The target was an XRE-family plasmid maintenance system antidote protein from bacteria.

Target sequence: MLTTATMKRRPTPPGEMLLEEYLKPAGITQVALAAKMGVPIQRVNGIIAGRRAVTAETAILLSRALGTTPELWLNLQVAVDLWDAQQRMPRGRLVARAHAPAHPAGNPVARSVRRRDR

Starting minibinder sequence: SEEEEEEYDKELDKIRKKMRKKVRKFRRKFLKKAKGKKSDKTPKIVNKIMEPMLKVYLAIEISSSSPEEKEKIFDEAKENLLHIFDSLIQ

Folding the sequences together gives this model.
């Protein structure tokens, strides 16, 4: 049996995280962030609006400007990209919990489809 | 079933909204504790605490954990981080 670990909802995209949890609470404007990163304001605007992906370079610049890890931003971008791609692709929904006690744990792995084709 | 998945999605939306409110309250509590402490270190300490809190939120937001488990994990992380913050600003 194929057990898949899938996201159960659209994860917070990096632009929303940046705006709502780092800029607004600290009173940092998008213009000030762009200046600190050494990039055009359009790069910051595009990331916040979700029109521009966070690249490795941008993640490093964000991490230096805000005192985070660069992995924070890259992992958010990857997660939202996977979610969005999965929503556009035809497939059945898969659930990773065959054994779900009150504390979800301990699912036996069931069946490999490929190995049964002999 | 589709009905079970829809109910689970609705539960995830409820817990997501609840957790976001808790993150907002958590930050506000920090700011209140810091407002009598005008130290150059305070913004750095706030950033140091907020990233792990947000990482906990992000992990439970997308996970298959029950709503009760998500809340428990979040509240435990919050209490631990508040104790760390208190010791860092004194």

All structures and binding effects described here were predicted by computation, and none was measured.

In step 1, applying L12K+V23F to the starting binder, the first template, sent predicted binding sharply down. Both positions lay in helix 1, where L12 had rested against target R9 and V23 had grazed target E21. The variant could not be placed reliably on the target. Lysine may have been repelled by R9, or phenylalanine may have been too bulky.

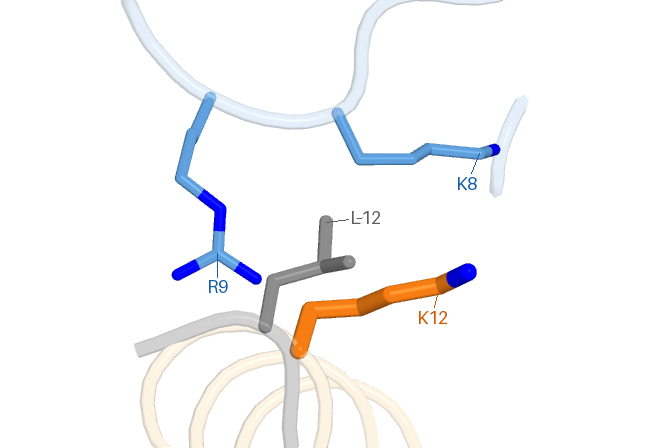
L12K near target K8 and R9, with the old side chain in gray, the new one in orange and target residues in blue. In every panel, a dashed line is a polar contact in that particular model; a bond that most other predictions lack is treated as absent in the text.

As a result of R16K+R20L+E51R in step 2, computed affinity decreased greatly, and no dependable complex emerged. R16K kept a positive charge near target R9, but leucine could not reproduce R20's hydrogen bond to target T12 or its salt bridge to target E16. In helix 2, E51R reversed the charge of a residue that had hydrogen-bonded to target T69 and lain against T68 and L72.

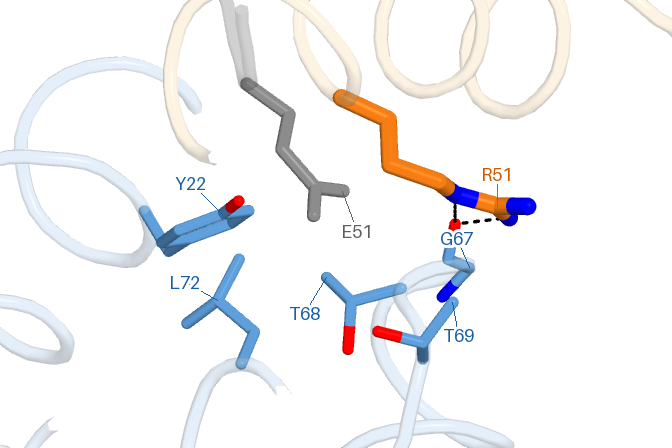
E51R with target Y22, G67, T68, T69 and L72.

In step 3, V23I rendered the binder far more potent in the prediction and was carried into the template. Isoleucine, like valine, only brushed target E21. Elsewhere, binder E61 gained contact with target P11 and a hydrogen bond to the T12 backbone, while binder I62 lost a backbone hydrogen bond with target K8. The extra carbon may have helped the helices settle, although the local contacts did not explain the gain.

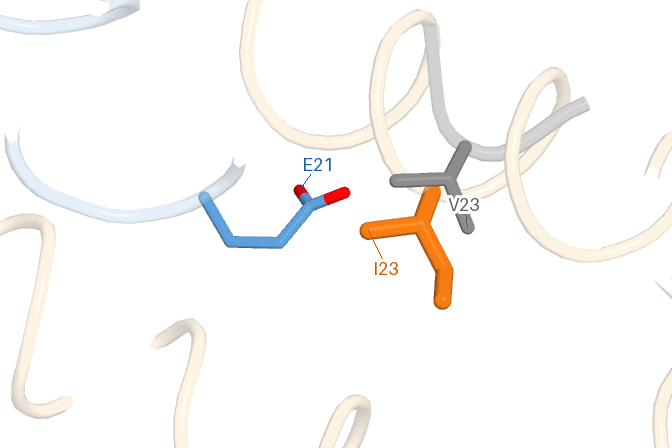
V23I beside target E21.

Step 4 introduced R24T+K48F+K55R, and the modelled hold on the target became much looser. Threonine gave up R24's salt bridge to target E21, F48 lost the lysine's faint contact with target G67, and binder K44 lost its contacts with the target's R64 backbone and G67. A new hydrogen bond from R55 to target T69 apparently did not compensate.

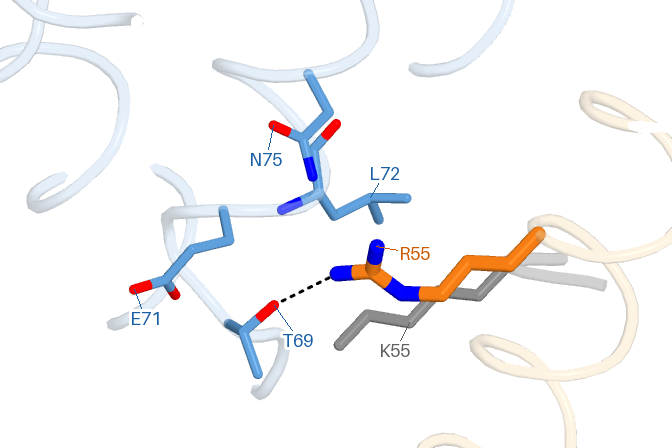
K55R with target T69, E71, L72 and N75.

The binder bearing Y8W+R20K+I62V, in step 5, was predicted to engage the target less tightly than the template. W8 lost the tyrosine's light touch on target K8. R20 had bridged target E16 and E21, whereas lysine, with its more compact charged group, reached only E16. At the end of helix 2, V62 stayed against target L2 but traded P11 for M7. Any of these differences could have contributed.

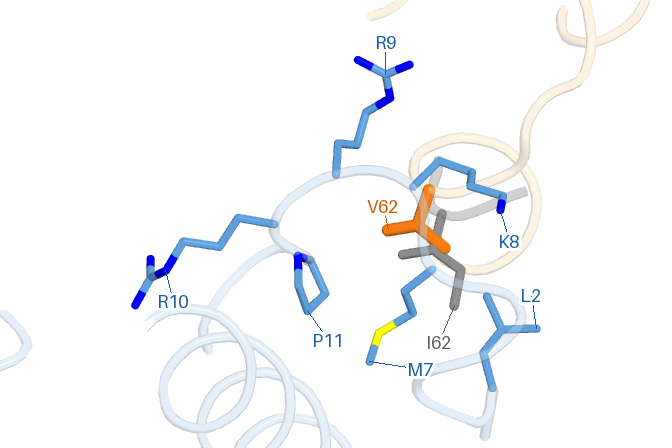
I62V with target L2, M7 and K8 to P11, the old binder overlaid on the new pose.

Carrying K44H+L54N in step 6, the binder was expected to attach far less firmly, and its placement became uncertain. K44 had hydrogen-bonded to the target's R64 backbone and touched G67, though it also lay near the like-charged target K36. L54 had nestled against target M17, Y22 and E21, a largely nonpolar surface that probably suited a small polar amide poorly.

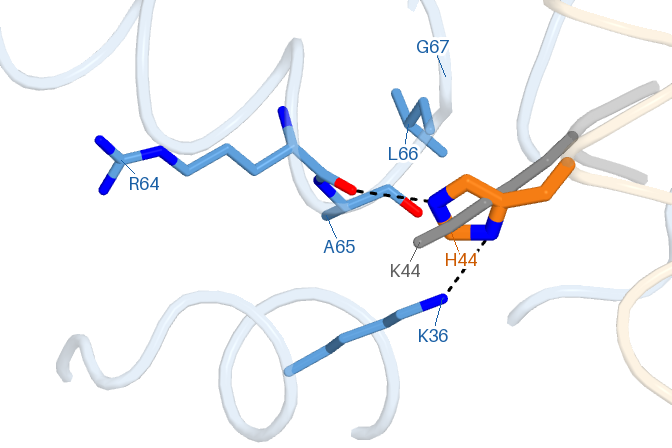
K44H with target K36 and R64 to G67.

When D9L+K55Q was applied in step 7, predicted binding went up, and both substitutions joined the template. D9 had made no lasting contact, but leucine lay along target K8 and R9, whose long aliphatic stems can accommodate a hydrophobic partner. K55 had merely skimmed target T69 and L72, whereas glutamine leaned on L72 and hydrogen-bonded to N75. Binder R16 exchanged its unfavorable proximity to target R9 for a hydrogen bond to the R10 backbone, and binder Y57 gained a hydrogen bond to target T12 and contact with M17. The two substitutions' contributions could not be separated.

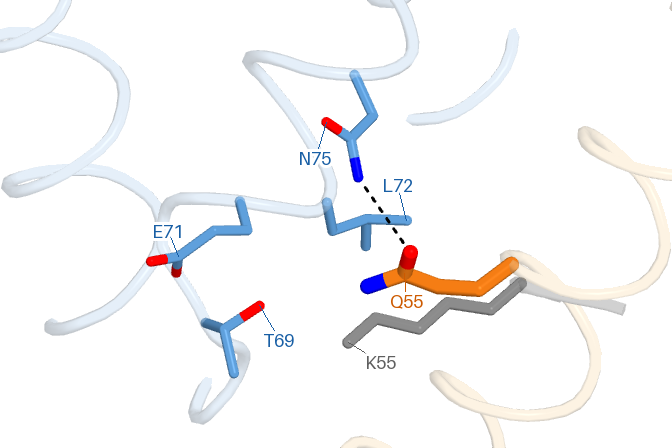
K55Q with target T69, E71, L72 and N75.

Following L9D+R16E+R24K in step 8, computed affinity fell steeply. D9 and K24 formed salt bridges with target K8 and E21, respectively, but position 9 lost contact with target R9, and binder E16 lacked the arginine's bond to the target's R10 backbone. The binder also shifted, and its R20 lost the salt bridges to target E16 and E21. Attractive new charge pairs thus seemed a poor exchange for the existing network.

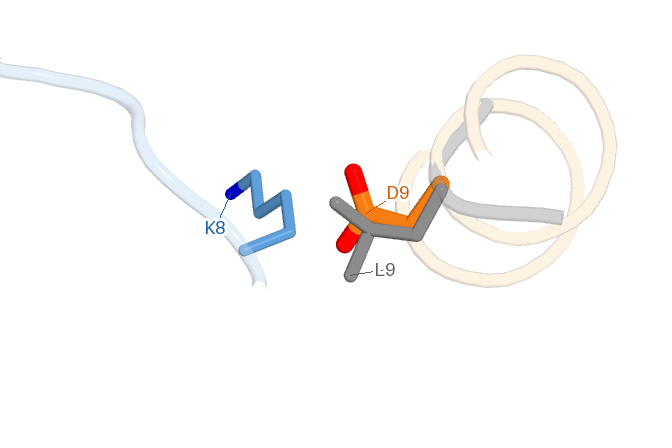
L9D beside target K8, the old binder overlaid on the new pose.

In step 9, R20Y+I62R made the binder much less potent than the template in the model. Y20 hydrogen-bonded to target T12 and covered M17 and E21, but a neutral ring could not retain the arginine's salt bridges. I62 had touched target L2, M7 and P11, and arginine kept only M7, suggesting a poor match to this hydrophobic patch. Binder Q55 and Y57 also lost their hydrogen bonds to the target.

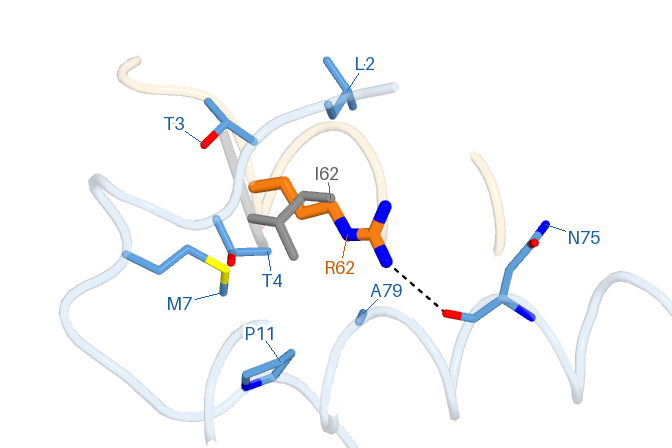
I62R with target L2, T3, T4, M7, P11, N75 and A79.

The change in step 10 was K70R, which greatly loosened the predicted hold. Neither residue at this helix 3 position made sustained contact with the target. Binder Y8, L9 and R20 lost contacts with target K8, R9 and E21, respectively, but the contacts did not reveal why so conservative a substitution had that effect.

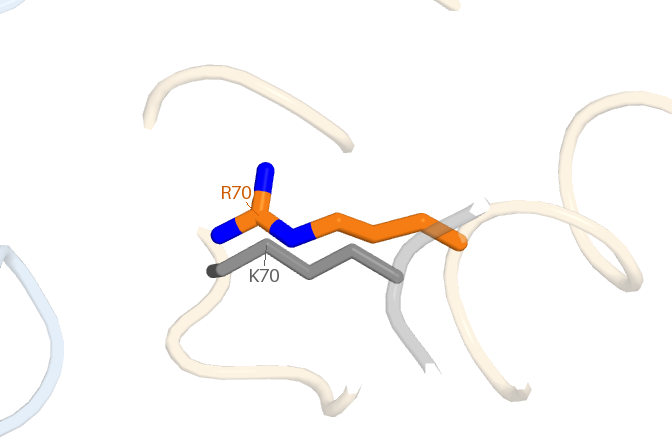
K70R, with no target residue close enough to draw.

With S39T, in step 11, the binder was computed to engage the target about as tightly as the template did. Both small hydroxyl side chains sat in a loop clear of the target, consistent with the lack of effect. Serine was retained.

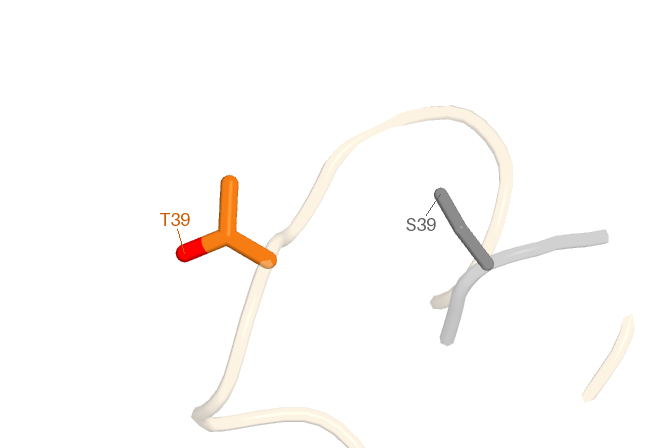
S39T, the old binder overlaid on the new pose, with no target residue close enough to draw.

Carrying E51R+I62Q in step 12, the binder was predicted to attach much less firmly, and no trustworthy arrangement was found. E51 had hydrogen-bonded to both the side chain and backbone of target T69, an acceptor role that arginine is ill suited to fill. Glutamine also made position 62 polar where isoleucine had met target L2, M7 and P11.

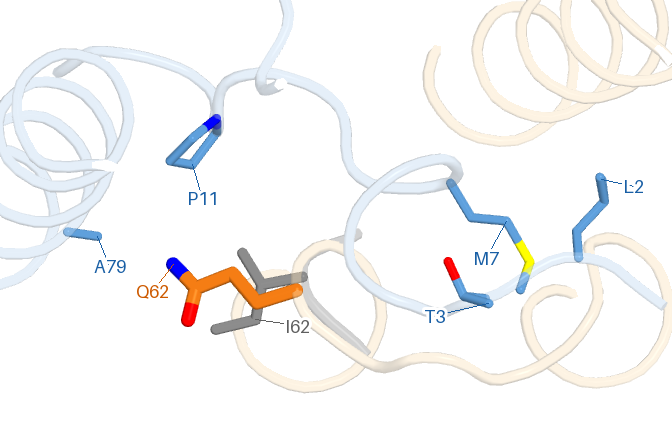
I62Q with target L2, T3, M7, P11 and A79.

Once E61L was applied in step 13, modelled binding dropped markedly. In helix 2, the glutamate had lain against target P11 and hydrogen-bonded to the side chain and backbone of T12. Leucine, whose side chain cannot form such bonds, kept no stable target contact, and binder R16, E51 and Q55 lost contacts too. This lone substitution pointed to E61 as a polar anchor.

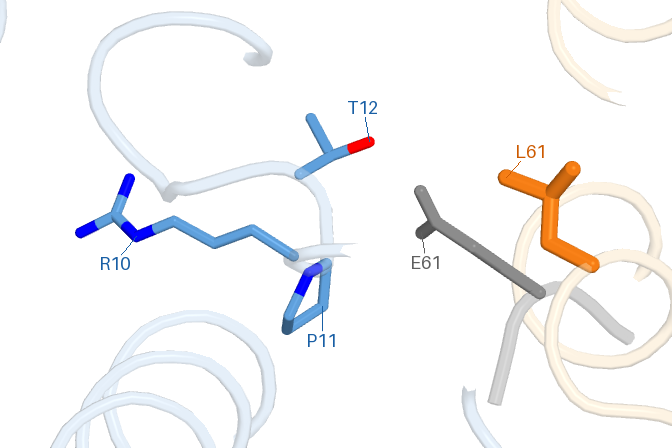
E61L with target R10, P11 and T12.

As a result of L9Y+R16Q+I62H in step 14, expected affinity decreased substantially. Y9 preserved the leucine's contacts with target K8 and R9, but Q16 lost the hydrogen bond to the target's R10 backbone. H62 kept target M7 and P11 and added a backbone hydrogen bond with T6, while losing L2. The loss of R16 or of the aliphatic I62 may have been responsible.

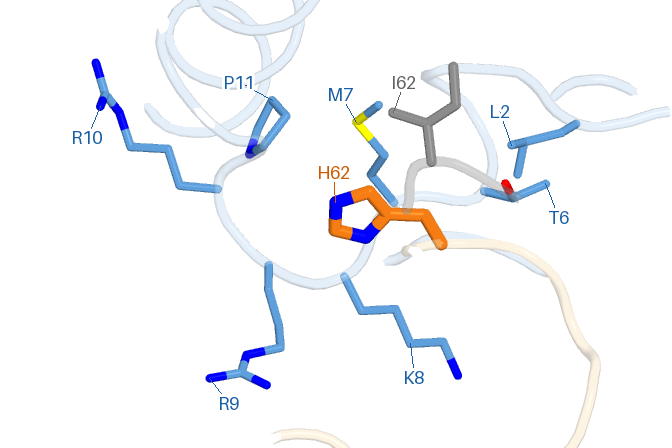
I62H with target L2 and T6 to P11.

In step 15, I15A+P52S+L54I rendered the binder more potent by prediction, and the variant became the template. Positions 15 and 52 had no persistent target contact before or after, although removing a proline may have regularized helix 2. I54 kept target M17 and Y22 and exchanged the charged E21 for the hydrophobic L72, plausibly a better fit. Binder K44 moved away from target K36 but lost its bond to the R64 backbone. No single substitution could be credited.

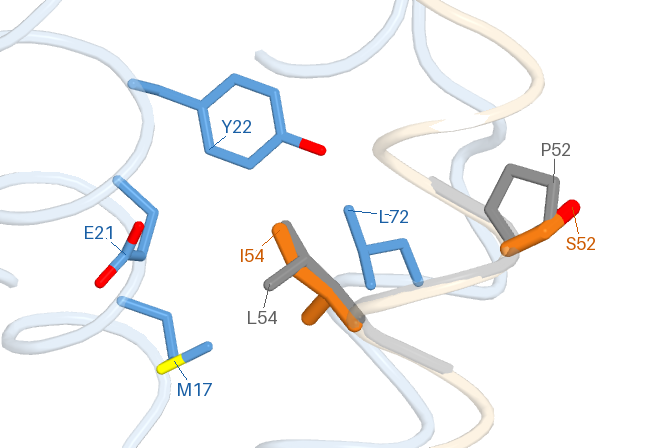
L54I and P52S with target M17, E21, Y22 and L72.

Step 16 tested L9Q+E51Y, and the computed hold was far looser, with no well-defined binding position. Glutamine replaced the hydrophobic leucine beside target K8 and R9. Tyrosine put a bulky ring where E51 had fitted against target T68, T69 and L72, probably forfeiting the carboxylate's hydrogen bonds to T69.

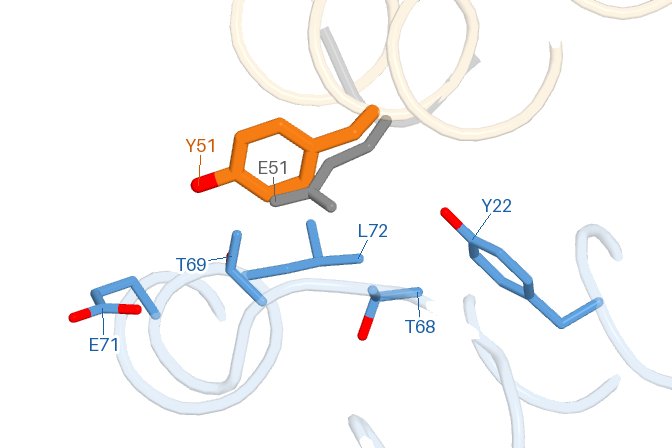
E51Y with target Y22, T68, T69, E71 and L72, the variant overlaid on the earlier design's pose.

The binder bearing D40E+S64D, in step 17, engaged the target roughly as tightly as the template in the prediction and was not adopted. Both positions lay in loops. Position 40 stayed off the target, while D64 rested on target T6 instead of brushing A5 as serine had, an apparently peripheral exchange.

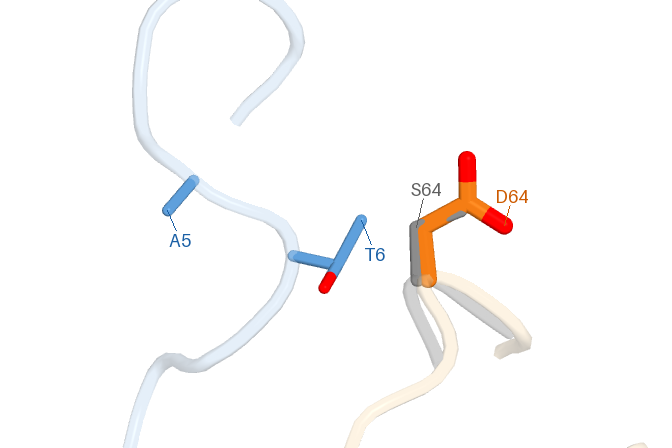
S64D with target A5 and T6.

Carrying E76K in step 18, the binder was expected to attach with about equal firmness, and the template was unchanged. Neither side chain at this helix 3 position engaged the target, which probably explained why charge reversal was tolerated.

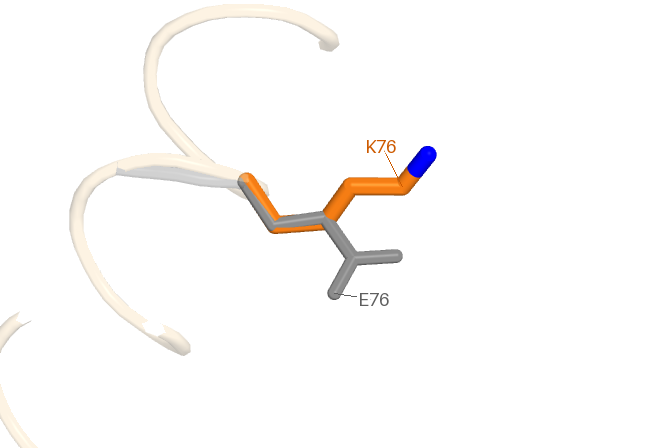
E76K, the old binder overlaid on the new pose, with no target residue close enough to draw.

When Y8E+D13A was applied in step 19, predicted binding went down. E8 replaced the tyrosine's packing against target K8 with a salt bridge, but alanine removed D13's salt bridge to target R9, and binder L9 also lost contact with R9. A weaker grip on that arginine may have outweighed the new charge pair.

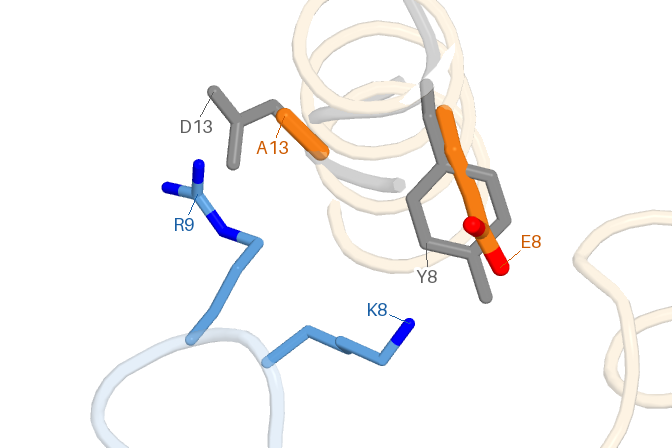
Y8E and D13A with target K8 and R9.

The best design overall was the step 15 variant, which carried D9L+I15A+V23I+P52S+L54I+K55Q. It was predicted to bind far better than the starting binder, through a confidently modelled interface.

Final sequence: SEEEEEEYLKELDKARKKMRKKIRKFRRKFLKKAKGKKSDKTPKIVNKIMESMIQVYLAIEISSSSPEEKEKIFDEAKENLLHIFDSLIQ

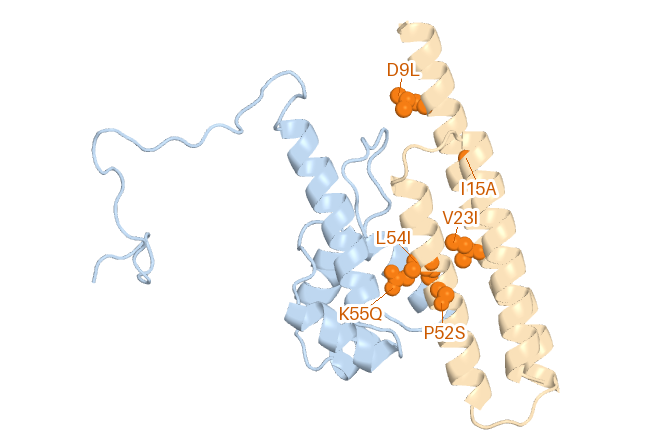
The final complex, with the target in pale blue, the binder in pale orange and side chains that differ from the start as orange spheres.

On binder helix 1, the predictions favored Y8, L9 and L12 lying along target K8 and R9, an acidic D13 paired with R9, and R16 bonded to the R10 backbone. Binder arginines 20, 24 and 27 complemented the target's acidic E16 and E21, and isoleucine was preferred to valine at position 23. On helix 2, they favored glutamates at 51 and 61 to accept hydrogen bonds from target T69 and T12, with Q55 bonded to target N75 and Y57 to T12. Aliphatic side chains suited position 54 against target M17, Y22 and L72, position 58 against L76, and position 62 against L2, M7 and P11.

The predictions argued against replacing E51, E61, R16 or R20, and against polar residues at binder positions 9, 54 and 62, although among these only E61 was tested alone. New salt bridges did not rescue variants that gave up established contacts. Substitutions away from the interface were often neutral, but K70R showed that even a conservative one could be costly in the model.